The target is a carrier domain-containing protein from Pyrobaculum.

Target sequence: MSVDIRVLAKLVASKVGEEPVDLDKILESIGVEMSWIDKITLVQNMEDIEAVYHAVSGKILIRRINH

Starting nanobody, numbered sequentially along the chain: QVQLVESGGGLVQAGGSLRLSCAASGLTARGSAMAWFRRAPGKEREFVAAIRRGSGITYYADSVKGRFTISRDHAKNTVSLQMNSLRPEDTAVYYCAAVRVFVEDSGYDPSGWDYWGQGTRVTVSA

Modelled complex:
Amino acid sequence: MSVDIRVLAKLVASKVGEEPVDLDKILESIGVEMSWIDKITLVQNMEDIEAVYHAVSGKILIRRINH
Amino acid sequence: QVQLVESGGGLVQAGGSLRLSCAASGLTARGSAMAWFRRAPGKEREFVAAIRRGSGITYYADSVKGRFTISRDHAKNTVSLQMNSLRPEDTAVYYCAAVRVFVEDSGYDPSGWDYWGQGTRVTVSA
Repeated sequence: MSVDIRVLAKLVASKVGEEPVDLDKILESIGVEMSWIDKITLVQNMEDIEAVYHAVSGKILIRRINH
Repeated sequence: QVQLVESGGGLVQAGGSLRLSCAASGLTARGSAMAWFRRAPGKEREFVAAIRRGSGITYYADSVKGRFTISRDHAKNTVSLQMNSLRPEDTAVYYCAAVRVFVEDSGYDPSGWDYWGQGTRVTVSA
């Protein structure tokens, strides 16, 4: 299935606020599963988002960068 | 096109202060974190300081803790490094770096950073 990564990135980013959230929780909430590589690509297509990989938990936490 | 441009380098006497700036444009303006690294003559790049763009959390190499302060400018995609109590061993070319996804355990390693500036030279005389 071919999904426009930029459209998906906008959808995911719309659910991100100032508090860090597990990217997997957002993806789960919209019924999307992704490989690690695809998650990196998705984040690279988001604007004004801080993404941090936590090696201990294996999670990518994202939050909005406020201007 | 991704671009990081450092400025503020120069010659300063030991004990003095200097402020470096790094302006990010293009894709680097969307990064999760920015950092300063430095390379002294004949040595490898070493981590100096980093700041996360969203949270504002900062990280410092032990050798600069208490003397250097990294800060960000939310109105512009700029980070600054205030360097106080400078020592001759701080002499190096200082590089700005940026990364899209920040990995805390690998932030001290140059390989953990995607984008690099060309550097600005800092010389600290005795």

All structures and binding effects described here were computed, and none was measured in an experiment.

## Candidate 1: R53W

The substitution R53W in CDR2 was predicted to diminish binding. The arginine had rested against target I65, whereas the tryptophan variant could not be placed reliably on the target. The starting design remained the incumbent, the best design so far.

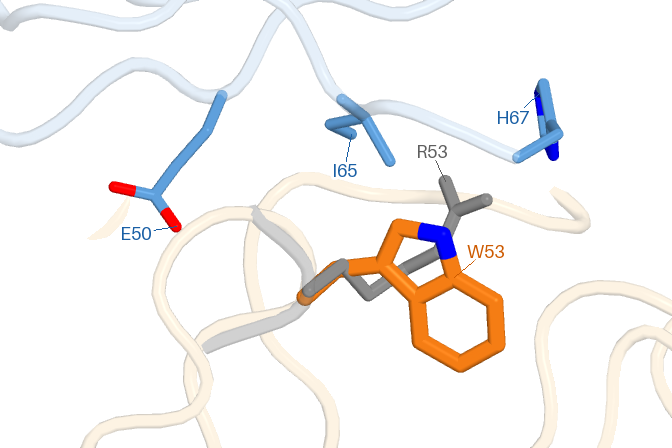
R53W on the earlier pose, with the old side chain gray, the new one orange and target E50, I65 and H67 blue. Each close-up shows one of several predicted models, with close polar atoms joined by dashes; the description keeps to bonds found in a majority of the models.

## Candidate 2: A29S

In CDR1, A29S left predicted affinity essentially unchanged. Alanine had no consistent partner, while serine hydrogen-bonded to target E47 and paired its backbone with that of target D48. Binder E104 also gained contacts, but binder S32 and V101 lost some packing, which may have offset the gains. The incumbent stayed.

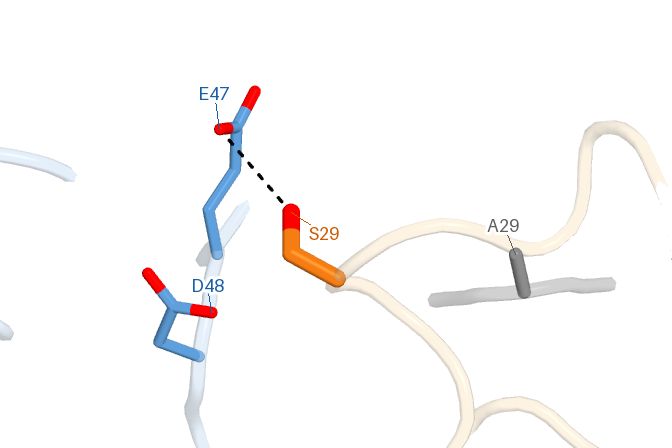
A29S in the new pose, beside target E47 and D48.

## Candidate 3: S55F

S55F came out behind in the prediction and was dropped. This CDR2 serine had hydrogen-bonded to target E50 through both backbone and side chain. Phenylalanine has no hydroxyl to offer a carboxylate, a plausible reason why no dependable complex emerged.

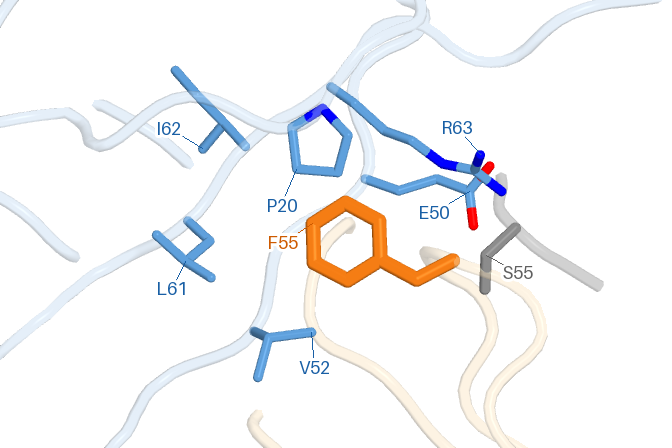
S55F with target P20, E50, V52, L61, I62 and R63.

## Candidate 4: V101I

V101I in CDR3 was predicted to boost binding, and this candidate became the incumbent. Both side chains lay against target I40 and V43 on a helix and A51 on a strand. The extra carbon may have fitted this hydrophobic patch better in this background, though the unchanged partners do not establish that.

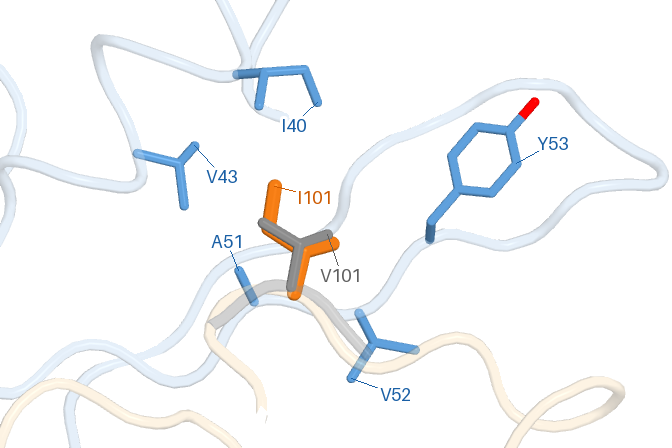
V101I among target I40, V43, A51, V52 and Y53.

## Candidate 5: R30L

R30L was computed to be roughly neutral and was not kept. The CDR1 arginine had formed a salt bridge with target E47, and leucine made no lasting contact. The bridge apparently contributed little overall, as is common when charged groups must shed water to pair.

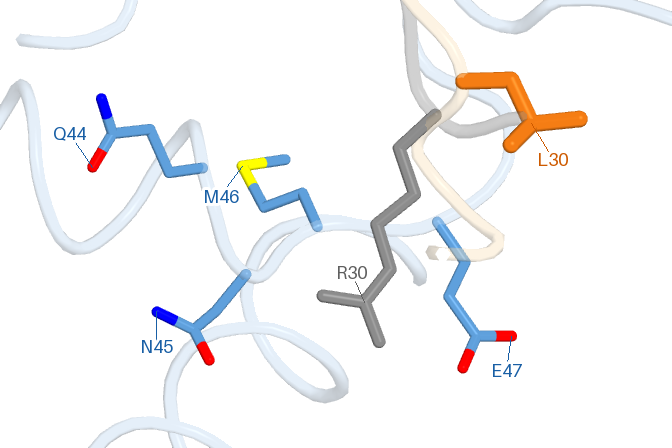
R30L near target Q44, N45, M46 and E47.

## Candidate 6: A29S and G31I

Together, A29S and G31I came out ahead in the prediction, and both entered the incumbent. Binder S29 again bonded to target E47 and the D48 backbone. Binder residue 31 only grazed the target, at I65 as glycine and at I49 and I65 as isoleucine. Elsewhere, binder I101 reached target Q44 and binder E104 paired with the target Y53 backbone, while binder H74 lost a bond to target N66. Since A29S alone had been neutral earlier, G31I or the combination may have mattered, perhaps by stiffening CDR1.

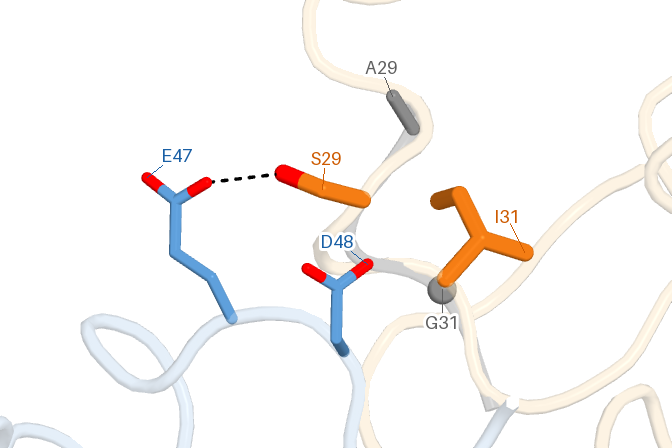
A29S and G31I with target E47 and D48.

## Candidate 7: G54D

Predicted affinity was far lower with G54D, which was discarded. The glycine backbone in CDR2 had hydrogen-bonded to target E50. With aspartate, the nanobody sat differently, making a backbone bond to target E33 despite their like charges. Both added bulk and repulsion from target E50 could have disfavored the original arrangement.

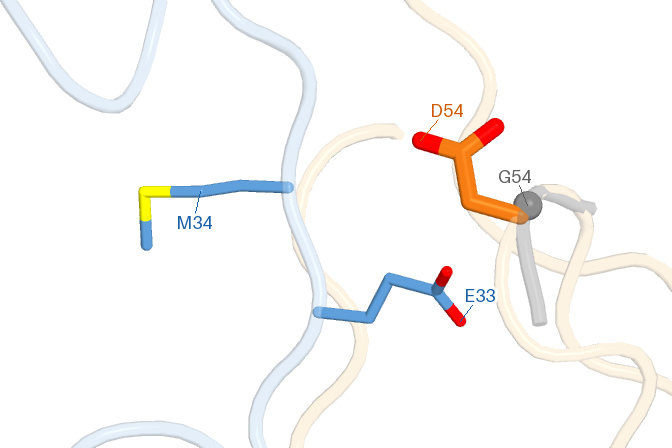
G54D in the new pose, beside target E33 and M34.

## Candidate 8: R30Y

R30Y was computed to be favorable and joined the incumbent. Arginine had touched target N45 and formed a salt bridge with E47, whereas tyrosine lay across target N45, M46 and E47, where a helix runs into a loop. A broad ring seemed to suit this surface better than a charge pair.

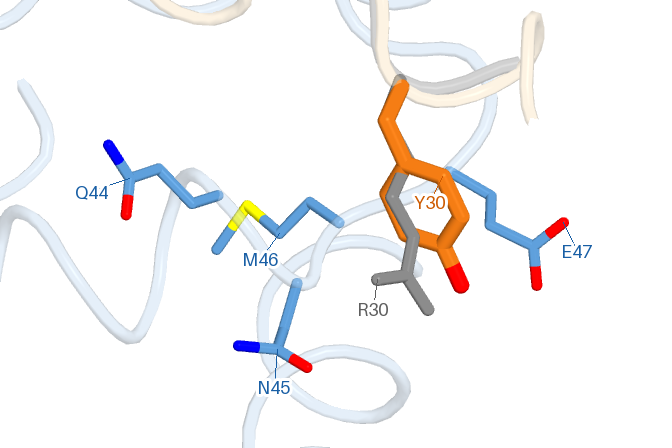
R30Y alongside target Q44, N45, M46 and E47.

## Candidate 9: G54S and S55F

The pair G54S and S55F fell far behind in the prediction, leaving the incumbent in place. Both positions lost their hydrogen bonds to target E50. In the altered binding mode, binder S54 bonded to target E33 and binder F55 had no regular partner. S55F had already been unfavorable alone, so the share due to G54S was unclear.

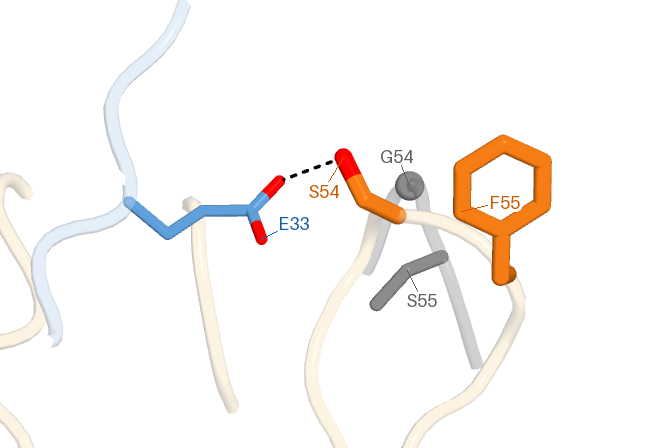
G54S and S55F in the new pose, with target E33.

## Candidate 10: R52Y and S55T

Combining R52Y with S55T was predicted to diminish binding sharply, and neither was kept. Binder R52 had packed against target E50 and V52 and formed a salt bridge with E50, the same glutamate that binder S55 held. The variant had no trustworthy placement. Losing the positive charge was one possible cause, but threonine's added methyl could also have interfered.

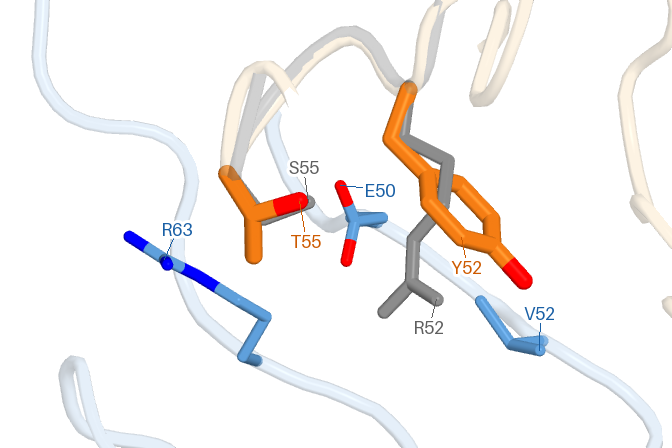
R52Y and S55T on the earlier pose, with target E50, V52 and R63.

## Candidate 11: V103A

V103A in CDR3 was computed to be strongly unfavorable and was set aside. Valine had leaned on target Y53, while alanine merely brushed target V3 and G31 in a different orientation. A lone methyl was probably too small to preserve the packing against the tyrosine.

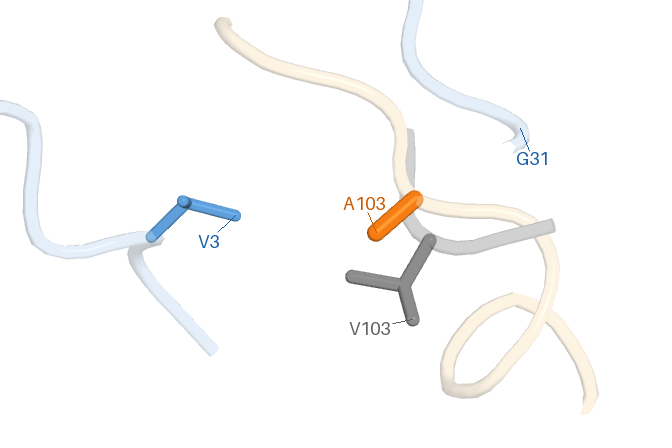
V103A in the new pose, near target V3 and G31.

## Candidate 12: R100H

With R100H, predicted affinity was much lower, so the incumbent stood. The CDR3 arginine had lain against target Q44, and histidine yielded no well-defined complex. The shorter side chain may have lacked the reach, although that contact alone hardly explains so large a loss.

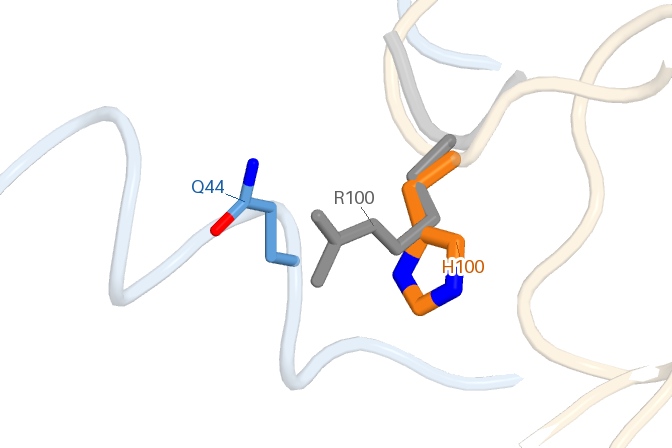
R100H on the earlier pose, beside target Q44.

## Candidate 13: R53V and I101H

The candidate carrying R53V and I101H came out far behind in the prediction and was dropped. Binder R53 had contacted target I65, and binder I101 had covered target I40, V43, Q44 and A51. The variant's position was uncertain. A polar ring may fit that largely hydrophobic patch poorly, but neither substitution was tested alone.

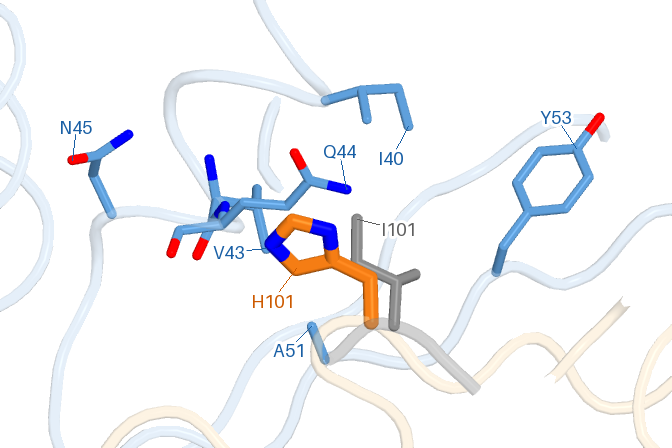
I101H on the earlier pose, among target I40, V43, Q44, N45, A51 and Y53.

## Candidate 14: R53W and V103D

R53W plus V103D was predicted to diminish binding greatly, and neither was carried forward. The original residues had packed against target I65 and Y53 respectively, and no reliable arrangement replaced those contacts. R53W had been unfavorable by itself, and putting a charge against the target tyrosine may have added to the cost.

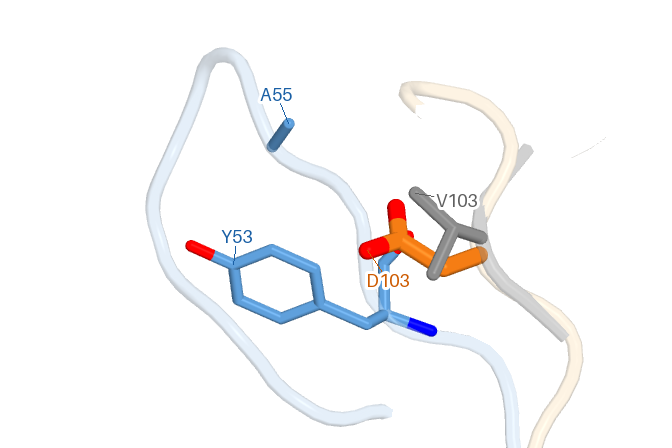
V103D on the earlier pose, with target Y53 and A55.

## Candidate 15: Y30L

Y30L gave far lower predicted affinity, so tyrosine stayed. Its contacts with target N45, M46 and E47 disappeared, and leucine met target I37 in another binding mode. Leucine may have been unable to cover the same surface. It had matched arginine earlier, however, so the size of this loss may have depended on the intervening substitutions.

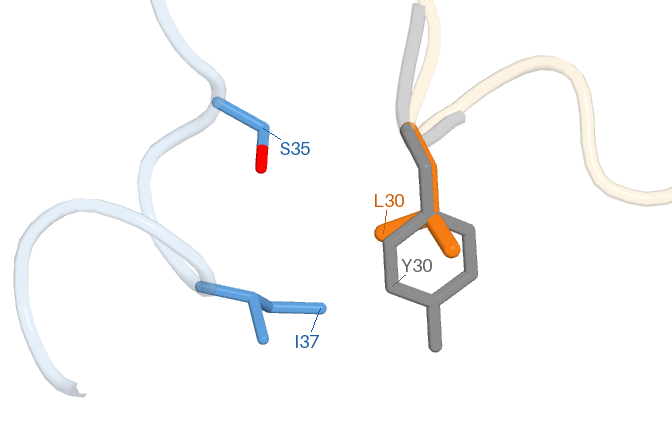
Y30L in the new pose, near target S35 and I37.

## Candidate 16: I101V

The reversion I101V was predicted to boost binding and produced a new incumbent. Isoleucine had touched target I40, V43, Q44 and A51, of which valine retained only A51. Meanwhile, binder E104 gained a backbone hydrogen bond with target A55. With CDR1 now altered, the smaller residue may have let CDR3 pair further along the target, but the contacts do not fully explain the reversed preference.

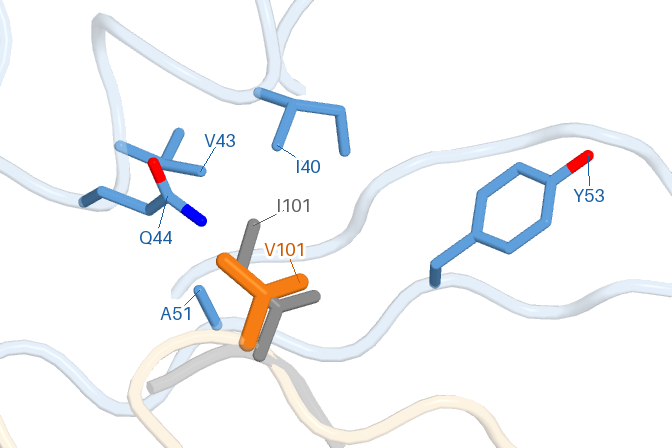
I101V among target I40, V43, Q44, A51 and Y53.

## Candidate 17: S55G

S55G was computed to be highly unfavorable and was not adopted. Glycine kept neither of serine's hydrogen bonds to target E50. Binder R52 and F102 also lost packing against target E50 and V52 respectively, and binder S32 lost its bond to the target I49 backbone. The hydroxyl thus appeared to help hold a wider network together.

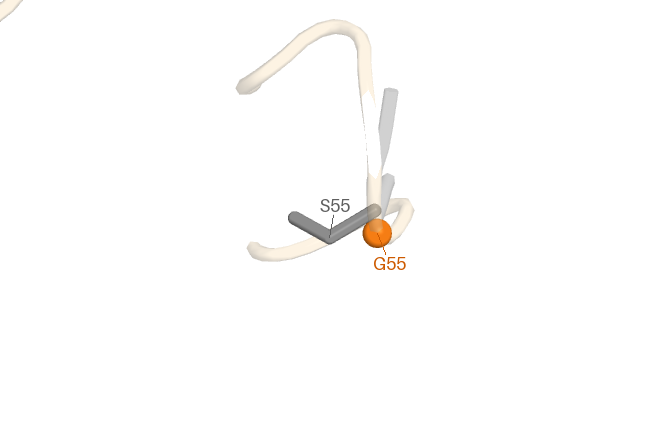
S55G, with the old binder overlaid on the new pose.

## Candidate 18: S55Y and V103F

Predicted affinity was far lower for S55Y with V103F, and the incumbent was retained. The serine had bonded to target E50 and the valine had rested on target Y53, whereas the variant could not be positioned with any certainty. Either ring could have crowded the interface, and their effects were not separable.

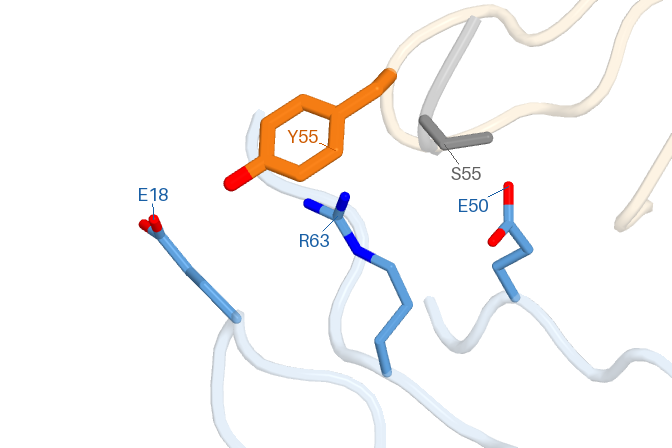
S55Y on the earlier pose, with target E18, E50 and R63.

## Candidate 19: E104P

E104P in CDR3 came out far behind in the prediction and was rejected. The glutamate had paired its backbone with target Y53 and A55, and had also packed against and hydrogen-bonded to target H54. No convincing complex was found with proline, which lacks a backbone NH and probably disrupted this strand-like pairing.

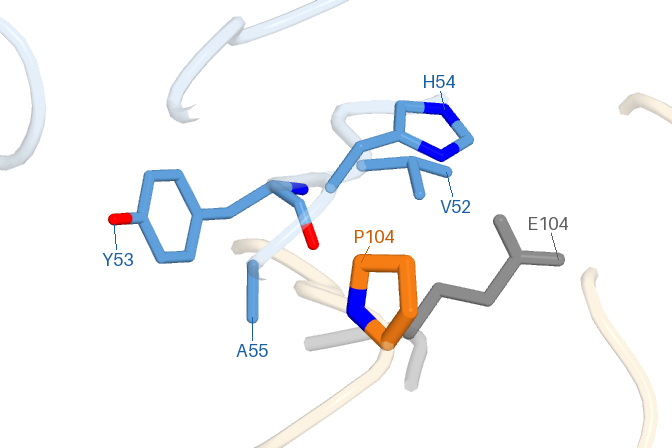
E104P on the earlier pose, along target V52, Y53, H54 and A55.

## What the predictions favor

Candidate 16 was the best overall, with far higher predicted affinity than the start and a confidently modelled interface. It carried A29S, R30Y and G31I, with position 101 back at valine.

Final sequence: QVQLVESGGGLVQAGGSLRLSCAASGLTSYISAMAWFRRAPGKEREFVAAIRRGSGITYYADSVKGRFTISRDHAKNTVSLQMNSLRPEDTAVYYCAAVRVFVEDSGYDPSGWDYWGQGTRVTVSA

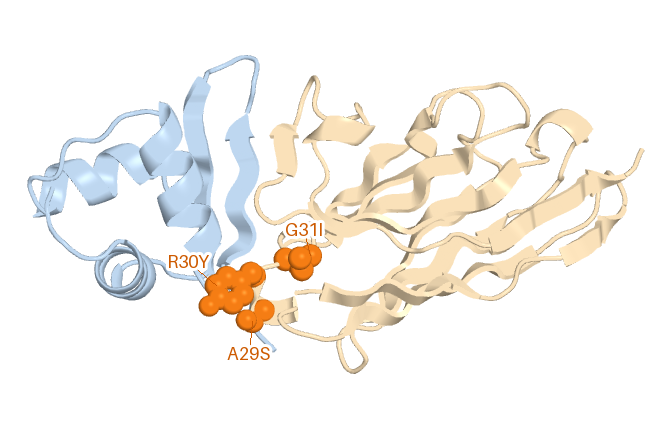
The final complex, with the target pale blue, the binder pale orange and side chains that differ from the start as orange spheres.

The predictions favored a binder that follows the target's strand from I49 to H54 and hydrogen-bonds to its backbone, here through binder S32, F102 and E104. Alongside that pairing, they favored medium-sized hydrophobic side chains: valine at binder 103 against target Y53, and valine or isoleucine at binder 101, depending on the background. Target E50 was best served by a positive charge at binder 52, glycine at 54 and the small hydroxyl of serine at 55. In CDR1, the preference was for tyrosine at 30 across target N45 to E47, accompanied by binder S29 and I31. Arginine remained the choice at binder 53 and 100, against target I65 and Q44.

The substitutions to avoid, by these predictions, were proline at binder 104, alanine at 103, histidine at 100, tryptophan at 53, aspartate at 54, an aromatic residue or glycine at 55, and leucine in place of the tyrosine at 30.